The target is a MoaD/ThiS family protein from Xanthomonadaceae.

Target sequence: MDRKEDGAAASAPSLADVVVLIPSGLRRFTGQAGSVDVQAETVGQALRLISDQYPLLRTQMFAGDQQLRRFINVFLNSKDIRFLQQEQTPLRPQDVITILPAIAGG

Starting binder: RRERLRRIFEEYSEKIFNSNPEESFKFLVEANDLLFDVLEEDDDVDEDDRDFASFLFEFLYSRHQRKLQ

In silico complex, binder last:
């Protein structure tokens, strides 16, 4: 009965196994982990999953209304997501997300 | 401290210039980490040194972005 509209198997589920790289300046908030494996559909989802797993990291990355802080740069592979689809940027298997806080924190 | 920041910049500017986009990104991340390490060695961070490091990183970031175009 439920098989009629499911012929589009080419549109795989968007969940992807990806790695989030944690820079040295933030590792004190992830128990010294330099990378975290997550399964997610978009960059934003991956970042939220990491923040749920590491509450101390969450406070460094997000403002109180769950907005990513402007001084946190996020790269998908080698590209700044500001030039992609921001938090909505879709993930593919074995993508690498890199979190890179800006130095100008004063 | 400023000389150490400058040497990191000079080294990584050359590495980024001579690399492909994927290698360039790796160098950009390494440079960012090294610049932060220099700034965090003392408890008393000088705002001028932080601004200088930020300026140097923006140059490295720019160079990397140019390789993506």

All structures here are computed models, so every effect on binding is a prediction and not a measurement.

The first mutant is F25A/F36Y. The binder's Phe25 rests against the target's Phe75, Asn77, Ser78 and Thr98, while its Phe36 lies on Pro101, Ala102 and Ile103. The predicted effect is that binding gets much weaker. The model cannot place this mutant with confidence. Alanine probably leaves too little side chain to cover the Phe75 patch, though the new tyrosine may share the blame.

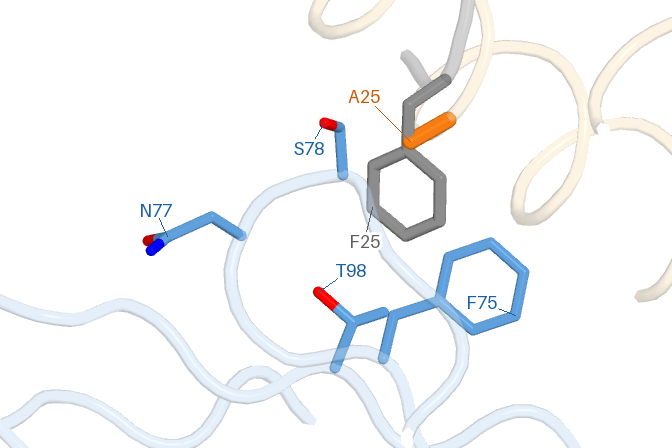
F25A beside the target's Phe75, Asn77, Ser78 and Thr98, with the old side chain gray, the new one orange and target residues blue. The close-ups each come from a single predicted structure, whose polar contacts are dashed; the discussion ignores those that don't recur across predictions.

Back on the starting binder, N32G/L68I changes an asparagine that touches the target's Leu100 and hydrogen bonds to the Pro101 backbone, and a leucine that leans on Lys79. Predicted affinity goes down, and no reliable bound structure emerges. Glycine offers no side chain for packing and tends to destabilize helices, which makes it a plausible suspect.

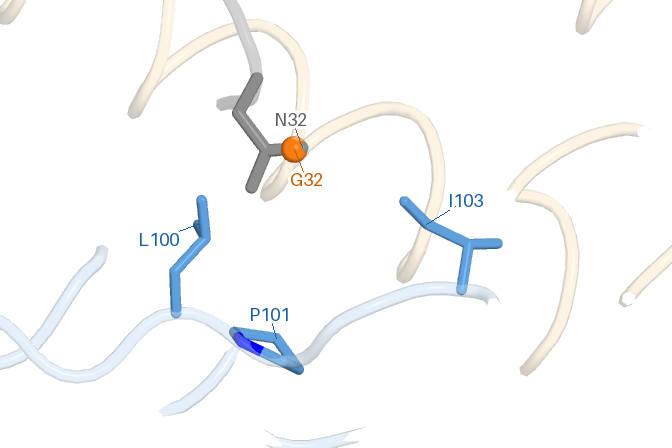
N32G with the target's Leu100, Pro101 and Ile103.

In E47F/F57V, the binder's Glu47 has no consistent partner, whereas its Phe57 covers the target's Leu100 and Ile103. The modeled interface becomes weaker, and the placement is again uncertain. Valine may be too short to reach those residues, and an exposed phenylalanine at 47 could be a liability too.

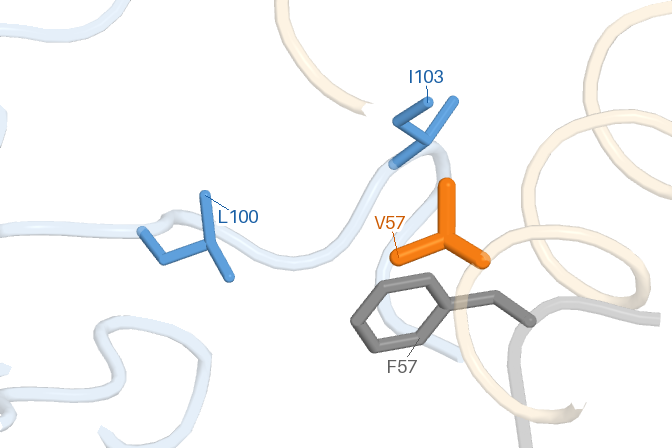
F57V with the target's Leu100 and Ile103.

Next comes D33K/Y61F. The binder's Asp33 only grazes the target's Pro23 and Ser24, while its Tyr61 sits on Phe75 and hydrogen bonds to Asp80. This mutant is expected to bind less strongly, with no trustworthy structure to inspect. Phenylalanine lacks the hydroxyl that bonds to Asp80, but the charge reversal at 33 could also matter.

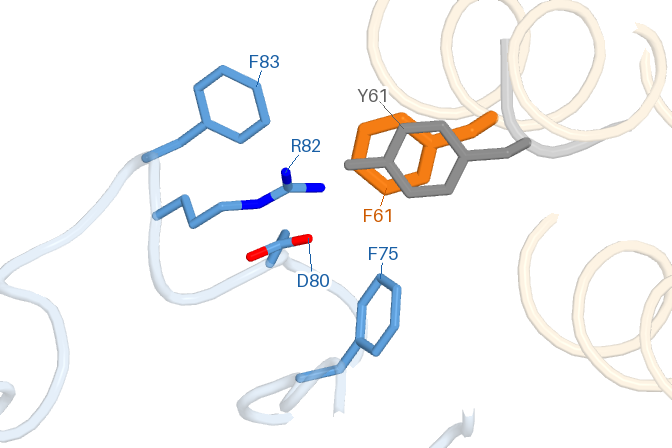
Y61F with the target's Phe75, Asp80, Arg82 and Phe83.

F25Y/S54Q alters the ring on the target's Phe75 patch and a serine that touches its Ala104. The predicted effect is weaker binding, and the model settles on no clear arrangement. Both replacements add bulk, so crowding is one possible explanation.

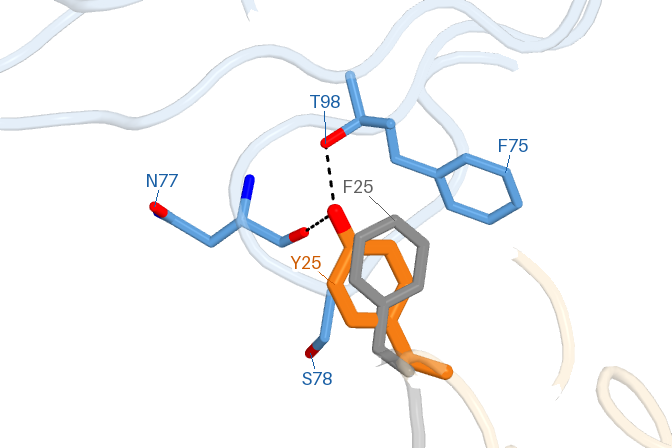
F25Y with the target's Phe75, Asn77, Ser78 and Thr98.

F25L changes just the phenylalanine facing the target's Phe75, Asn77, Ser78 and Thr98. Predicted affinity goes up sharply, and this becomes the working design. Leu25 keeps Phe75 and Thr98 and lets go of the other two. Elsewhere, the binder's Leu28 reaches the target's Leu100, Leu39 reaches Ile103, and Asp51 hydrogen bonds to the Gly106 backbone, although Phe36 loses Pro101 and Phe57 loses Ile103. A medium-sized hydrophobic side chain seems to fill the site while letting the helices seat better.

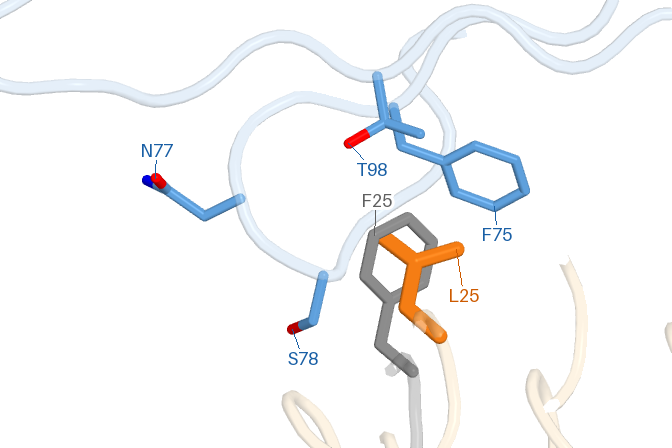
F25L with the target's Phe75, Asn77, Ser78 and Thr98.

D51R replaces the aspartate that bonds to the target's Gly106 backbone. The modeled interface becomes neither stronger nor weaker, so the working design keeps Asp51. Arg51 finds no lasting partner, but the binder's neighboring Arg50 bonds to the backbone of the target's Ala104, perhaps in compensation.

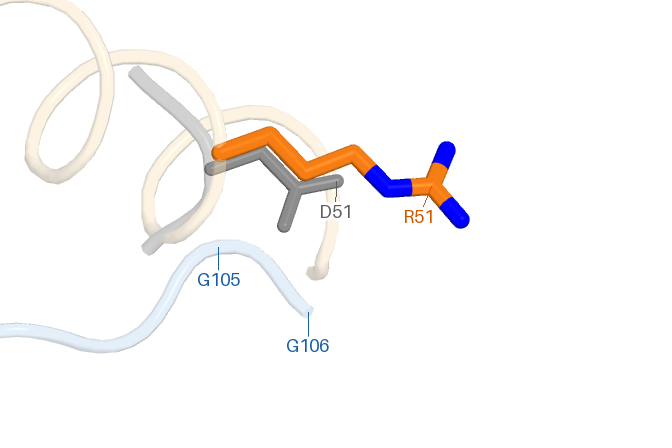
D51R with the target's Gly105 and Gly106.

Y61M/Q65Y swaps the tyrosine that contacts the target's Phe75 and Asp80, along with a glutamine resting on its Phe83. The mutant is expected to bind less strongly. Met61 touches Asn73 and Phe75 but cannot keep the Asp80 bond. Tyr65 spreads over Phe75, Asp80 and Phe83 and hydrogen bonds to Asp80 and Arg82, while the binder's Ser54 loses a bond to the target's Gly105 backbone. Apparently the new contacts do not make up for what Tyr61 supplies.

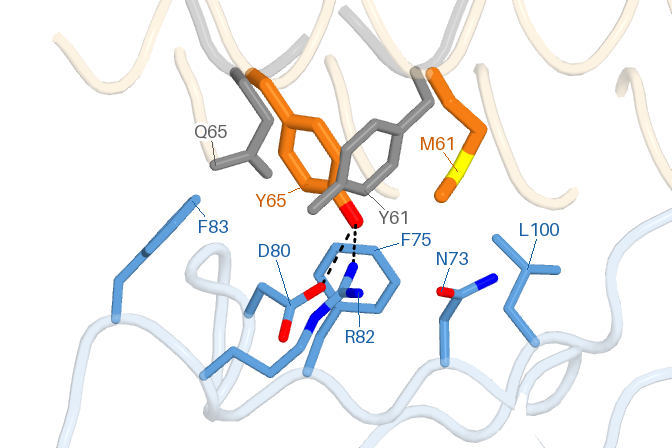
Y61M/Q65Y with the target's Asn73, Phe75, Asp80, Arg82, Phe83 and Leu100.

F36V/Y61N replaces two rings, one now lying on the target's Ala102 and Ile103, the other meeting Phe75 and Asp80. Binding is predicted to get weaker. Val36 hardly reaches Ile103, though Asn61 retains both the Phe75 contact and the Asp80 bond. Other contacts shift, and those that the binder's Leu28, Leu39 and Asp51 gained with F25L disappear. Keeping the Asp80 bond is not enough here, which suggests that the bulk of one or both rings matters.

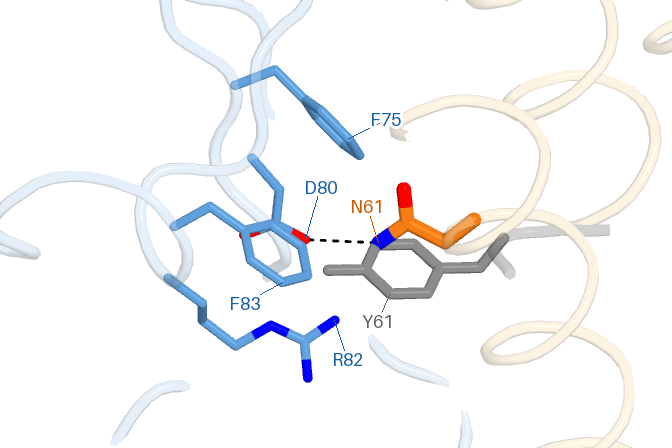
Y61N with the target's Phe75, Asp80, Arg82 and Phe83.

N32T/S54A changes two polar residues. The binder's Asn32 touches the target's Leu100 and bonds to the Pro101 backbone, and its Ser54 now touches Ile103 and bonds to the backbone of Ile103 and Gly105. Predicted affinity goes up, and both replacements join the working design. Those hydrogen bonds vanish, but Thr32 packs against Leu100 and Ile103, and Ala54 against Ile103 and Ala104. The binder's Phe36 trades Ala102 for Pro101, and Phe57 regains Ile103 as Leu39 slips off it. This greasy stretch of the target seems to prefer compact, less polar partners, though neither replacement can be credited alone.

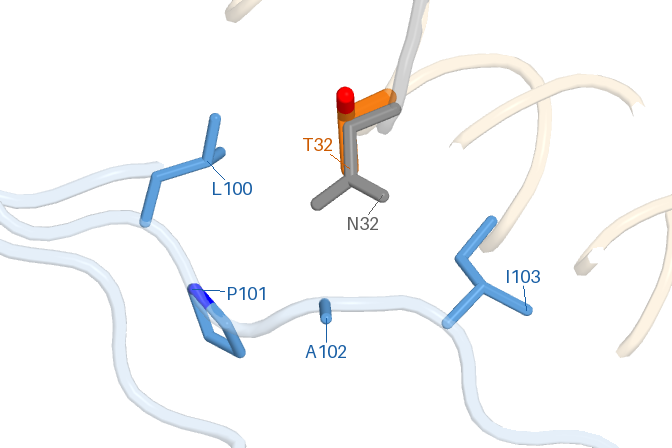
N32T with the target's Leu100, Pro101, Ala102 and Ile103.

In F36Y/L39W, the binder's Phe36 starts out on the target's Pro101 and Ile103, and its Leu39 just brushes Ile103. The modeled interface becomes weaker. Tyr36 keeps Ile103 and bonds to the Ala102 backbone but leaves Pro101, while Trp39 settles on Ile103. The added hydroxyl and bulk may disturb a close hydrophobic fit.

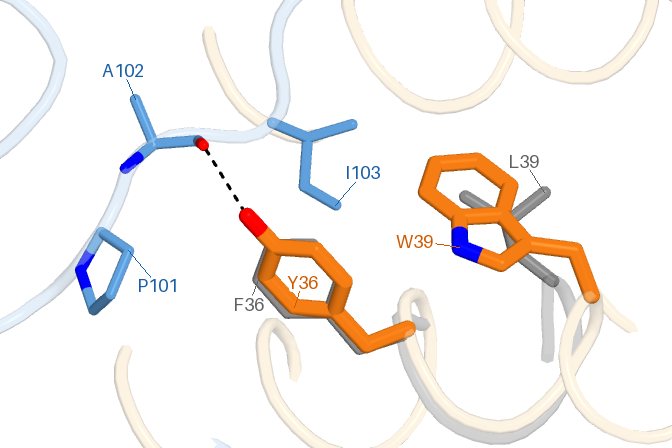
F36Y/L39W with the target's Pro101, Ala102 and Ile103.

E22T/L68V works at the edge of the interface, where the binder's Glu22 grazes the target's Ser78 and its Leu68 leans on Ser78 and Lys79. This mutant is expected to bind more strongly and becomes the working design. Thr22 and Val68 make only glancing contact with that loop, and the binder's Tyr61 loses a hydrogen bond to the target's Arg82. The contacts do not explain the gain.

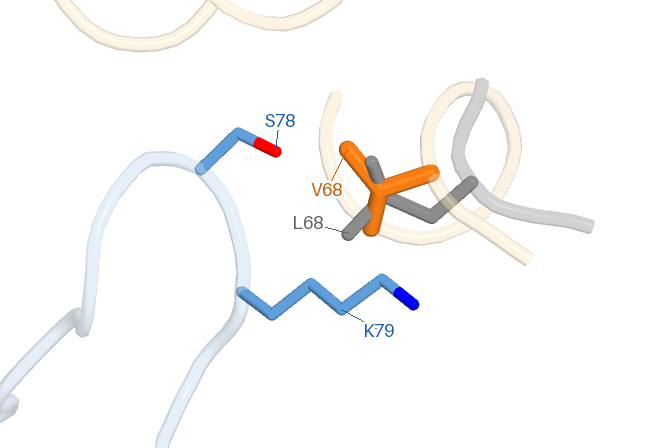
L68V with the target's Ser78 and Lys79.

P21L replaces a proline that only skims the target's Ser78. The predicted effect is weaker binding. Leu21 skims it too, and the binder's Val68 now presses on the target's Lys79. Contacts offer little explanation, but proline may help set the start of the binder's second helix.

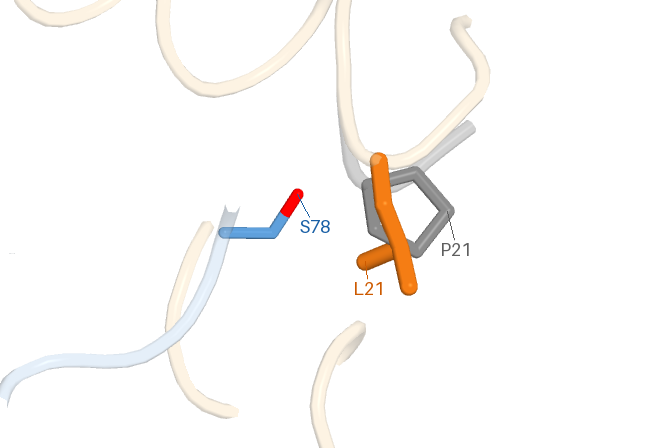
P21L with the target's Ser78.

F57Q/Q65Y replaces the phenylalanine lying across the target's Leu100, Ala102 and Ile103, and the glutamine on its Phe83. Predicted affinity stays about the same, and the working design stands. Gln57 leaves Leu100, keeps the other two, and hydrogen bonds to the backbone of Pro101 and Ile103. Tyr65 stays on Phe83. The binder's Thr32 loses Ile103 and Asp51 loses Gly106, so the gains and losses may roughly cancel.

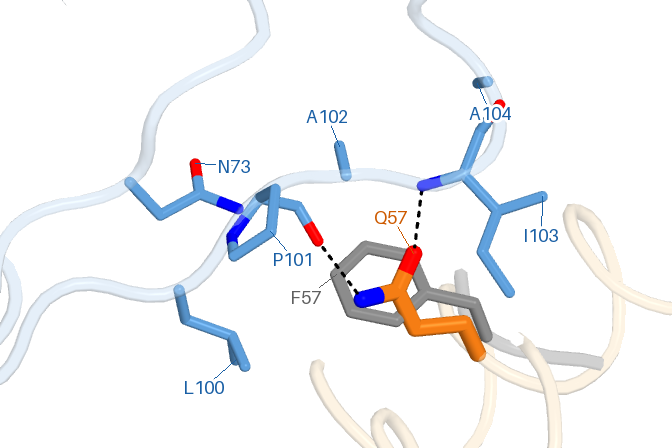
F57Q with the target's Asn73, Leu100, Pro101, Ala102, Ile103 and Ala104.

R6L/V68H pairs an arginine that makes no regular contact with the valine beside the target's Ser78 and Lys79. The modeled interface becomes weaker. Leu6 stays clear of the target, while His68 packs against both loop residues and bonds to the Ser78 backbone. Extra contact with this loop may be unhelpful, or losing a surface charge may cost the binder itself.

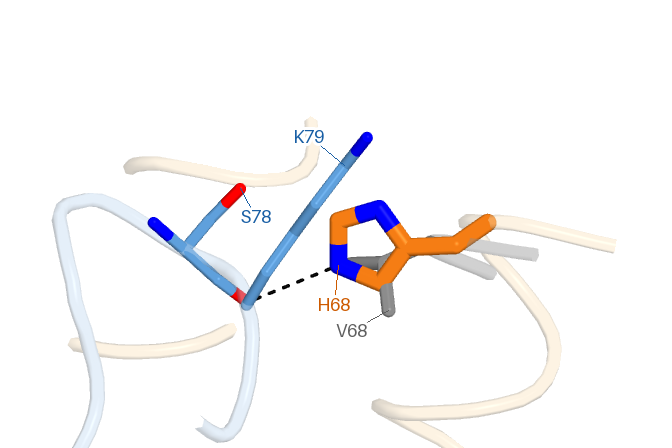
V68H with the target's Ser78 and Lys79.

D51R/F57Q changes the aspartate bonded to the target's Gly106 and the ring over its Leu100, Ala102 and Ile103. The mutant is expected to bind about as strongly, and it is not kept. Gln57 again bonds to the backbone of Pro101 and Ile103, and Arg51 again lacks a partner. The binder's Arg50 bonds to the Ile103 backbone, while Thr32 loses its contact with that residue. Backbone hydrogen bonds seem able to substitute for some packing here.

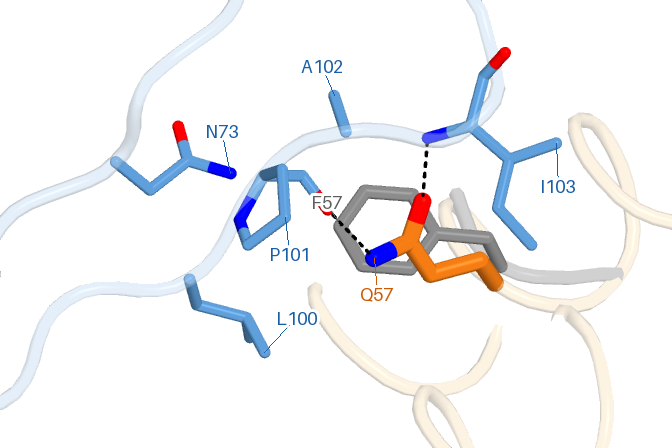
F57Q with the target's Asn73, Leu100, Pro101, Ala102 and Ile103.

The best design carries E22T/F25L/N32T/S54A/L68V. It is predicted to bind far more strongly than the starting binder, with a confidently modeled interface.

Final binder: RRERLRRIFEEYSEKIFNSNPTESLKFLVEATDLLFDVLEEDDDVDEDDRDFAAFLFEFLYSRHQRKVQ

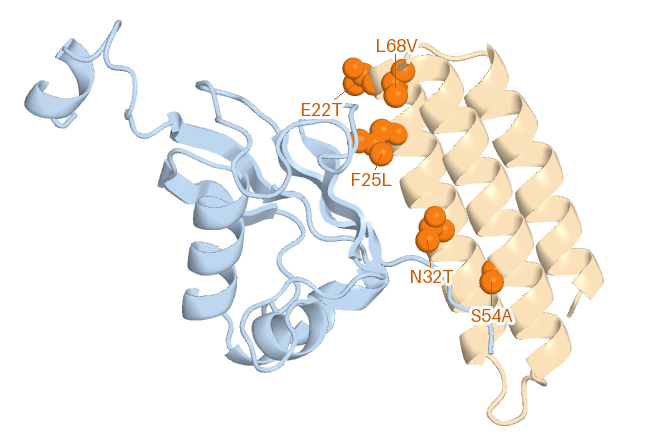
The final complex, with the target pale blue, the binder pale orange and the side chains that differ from the start as orange spheres.

The predictions favor a binder that covers the target's Phe75, Thr98 and Leu100 to Ala104 with closely fitting hydrophobic side chains. The clearest preference is leucine at binder position 25, in place of an aromatic ring. Around the target's Leu100 and Ile103, they favor compact Thr32 and Ala54 together, supported by Leu28, Val29, Leu35, Phe36 and Ala53. Position 57 accepts either phenylalanine for packing or glutamine for backbone hydrogen bonds. Tyr61 supplies both a ring for the target's Phe75 and a hydroxyl for its Asp80, and every mutant lacking it fares worse.

At the edges, the models favor keeping the binder's Pro21 and pairing Thr22 with Val68, while positions 51 and 65 look tolerant. They argue against losing Phe36 or Tyr61, stripping the side chain at 25 or 32, and shrinking 57 to valine, although each of those warnings comes from double mutants. Adding bulk or hydrogen bonds just to make more contact does not reliably raise predicted affinity.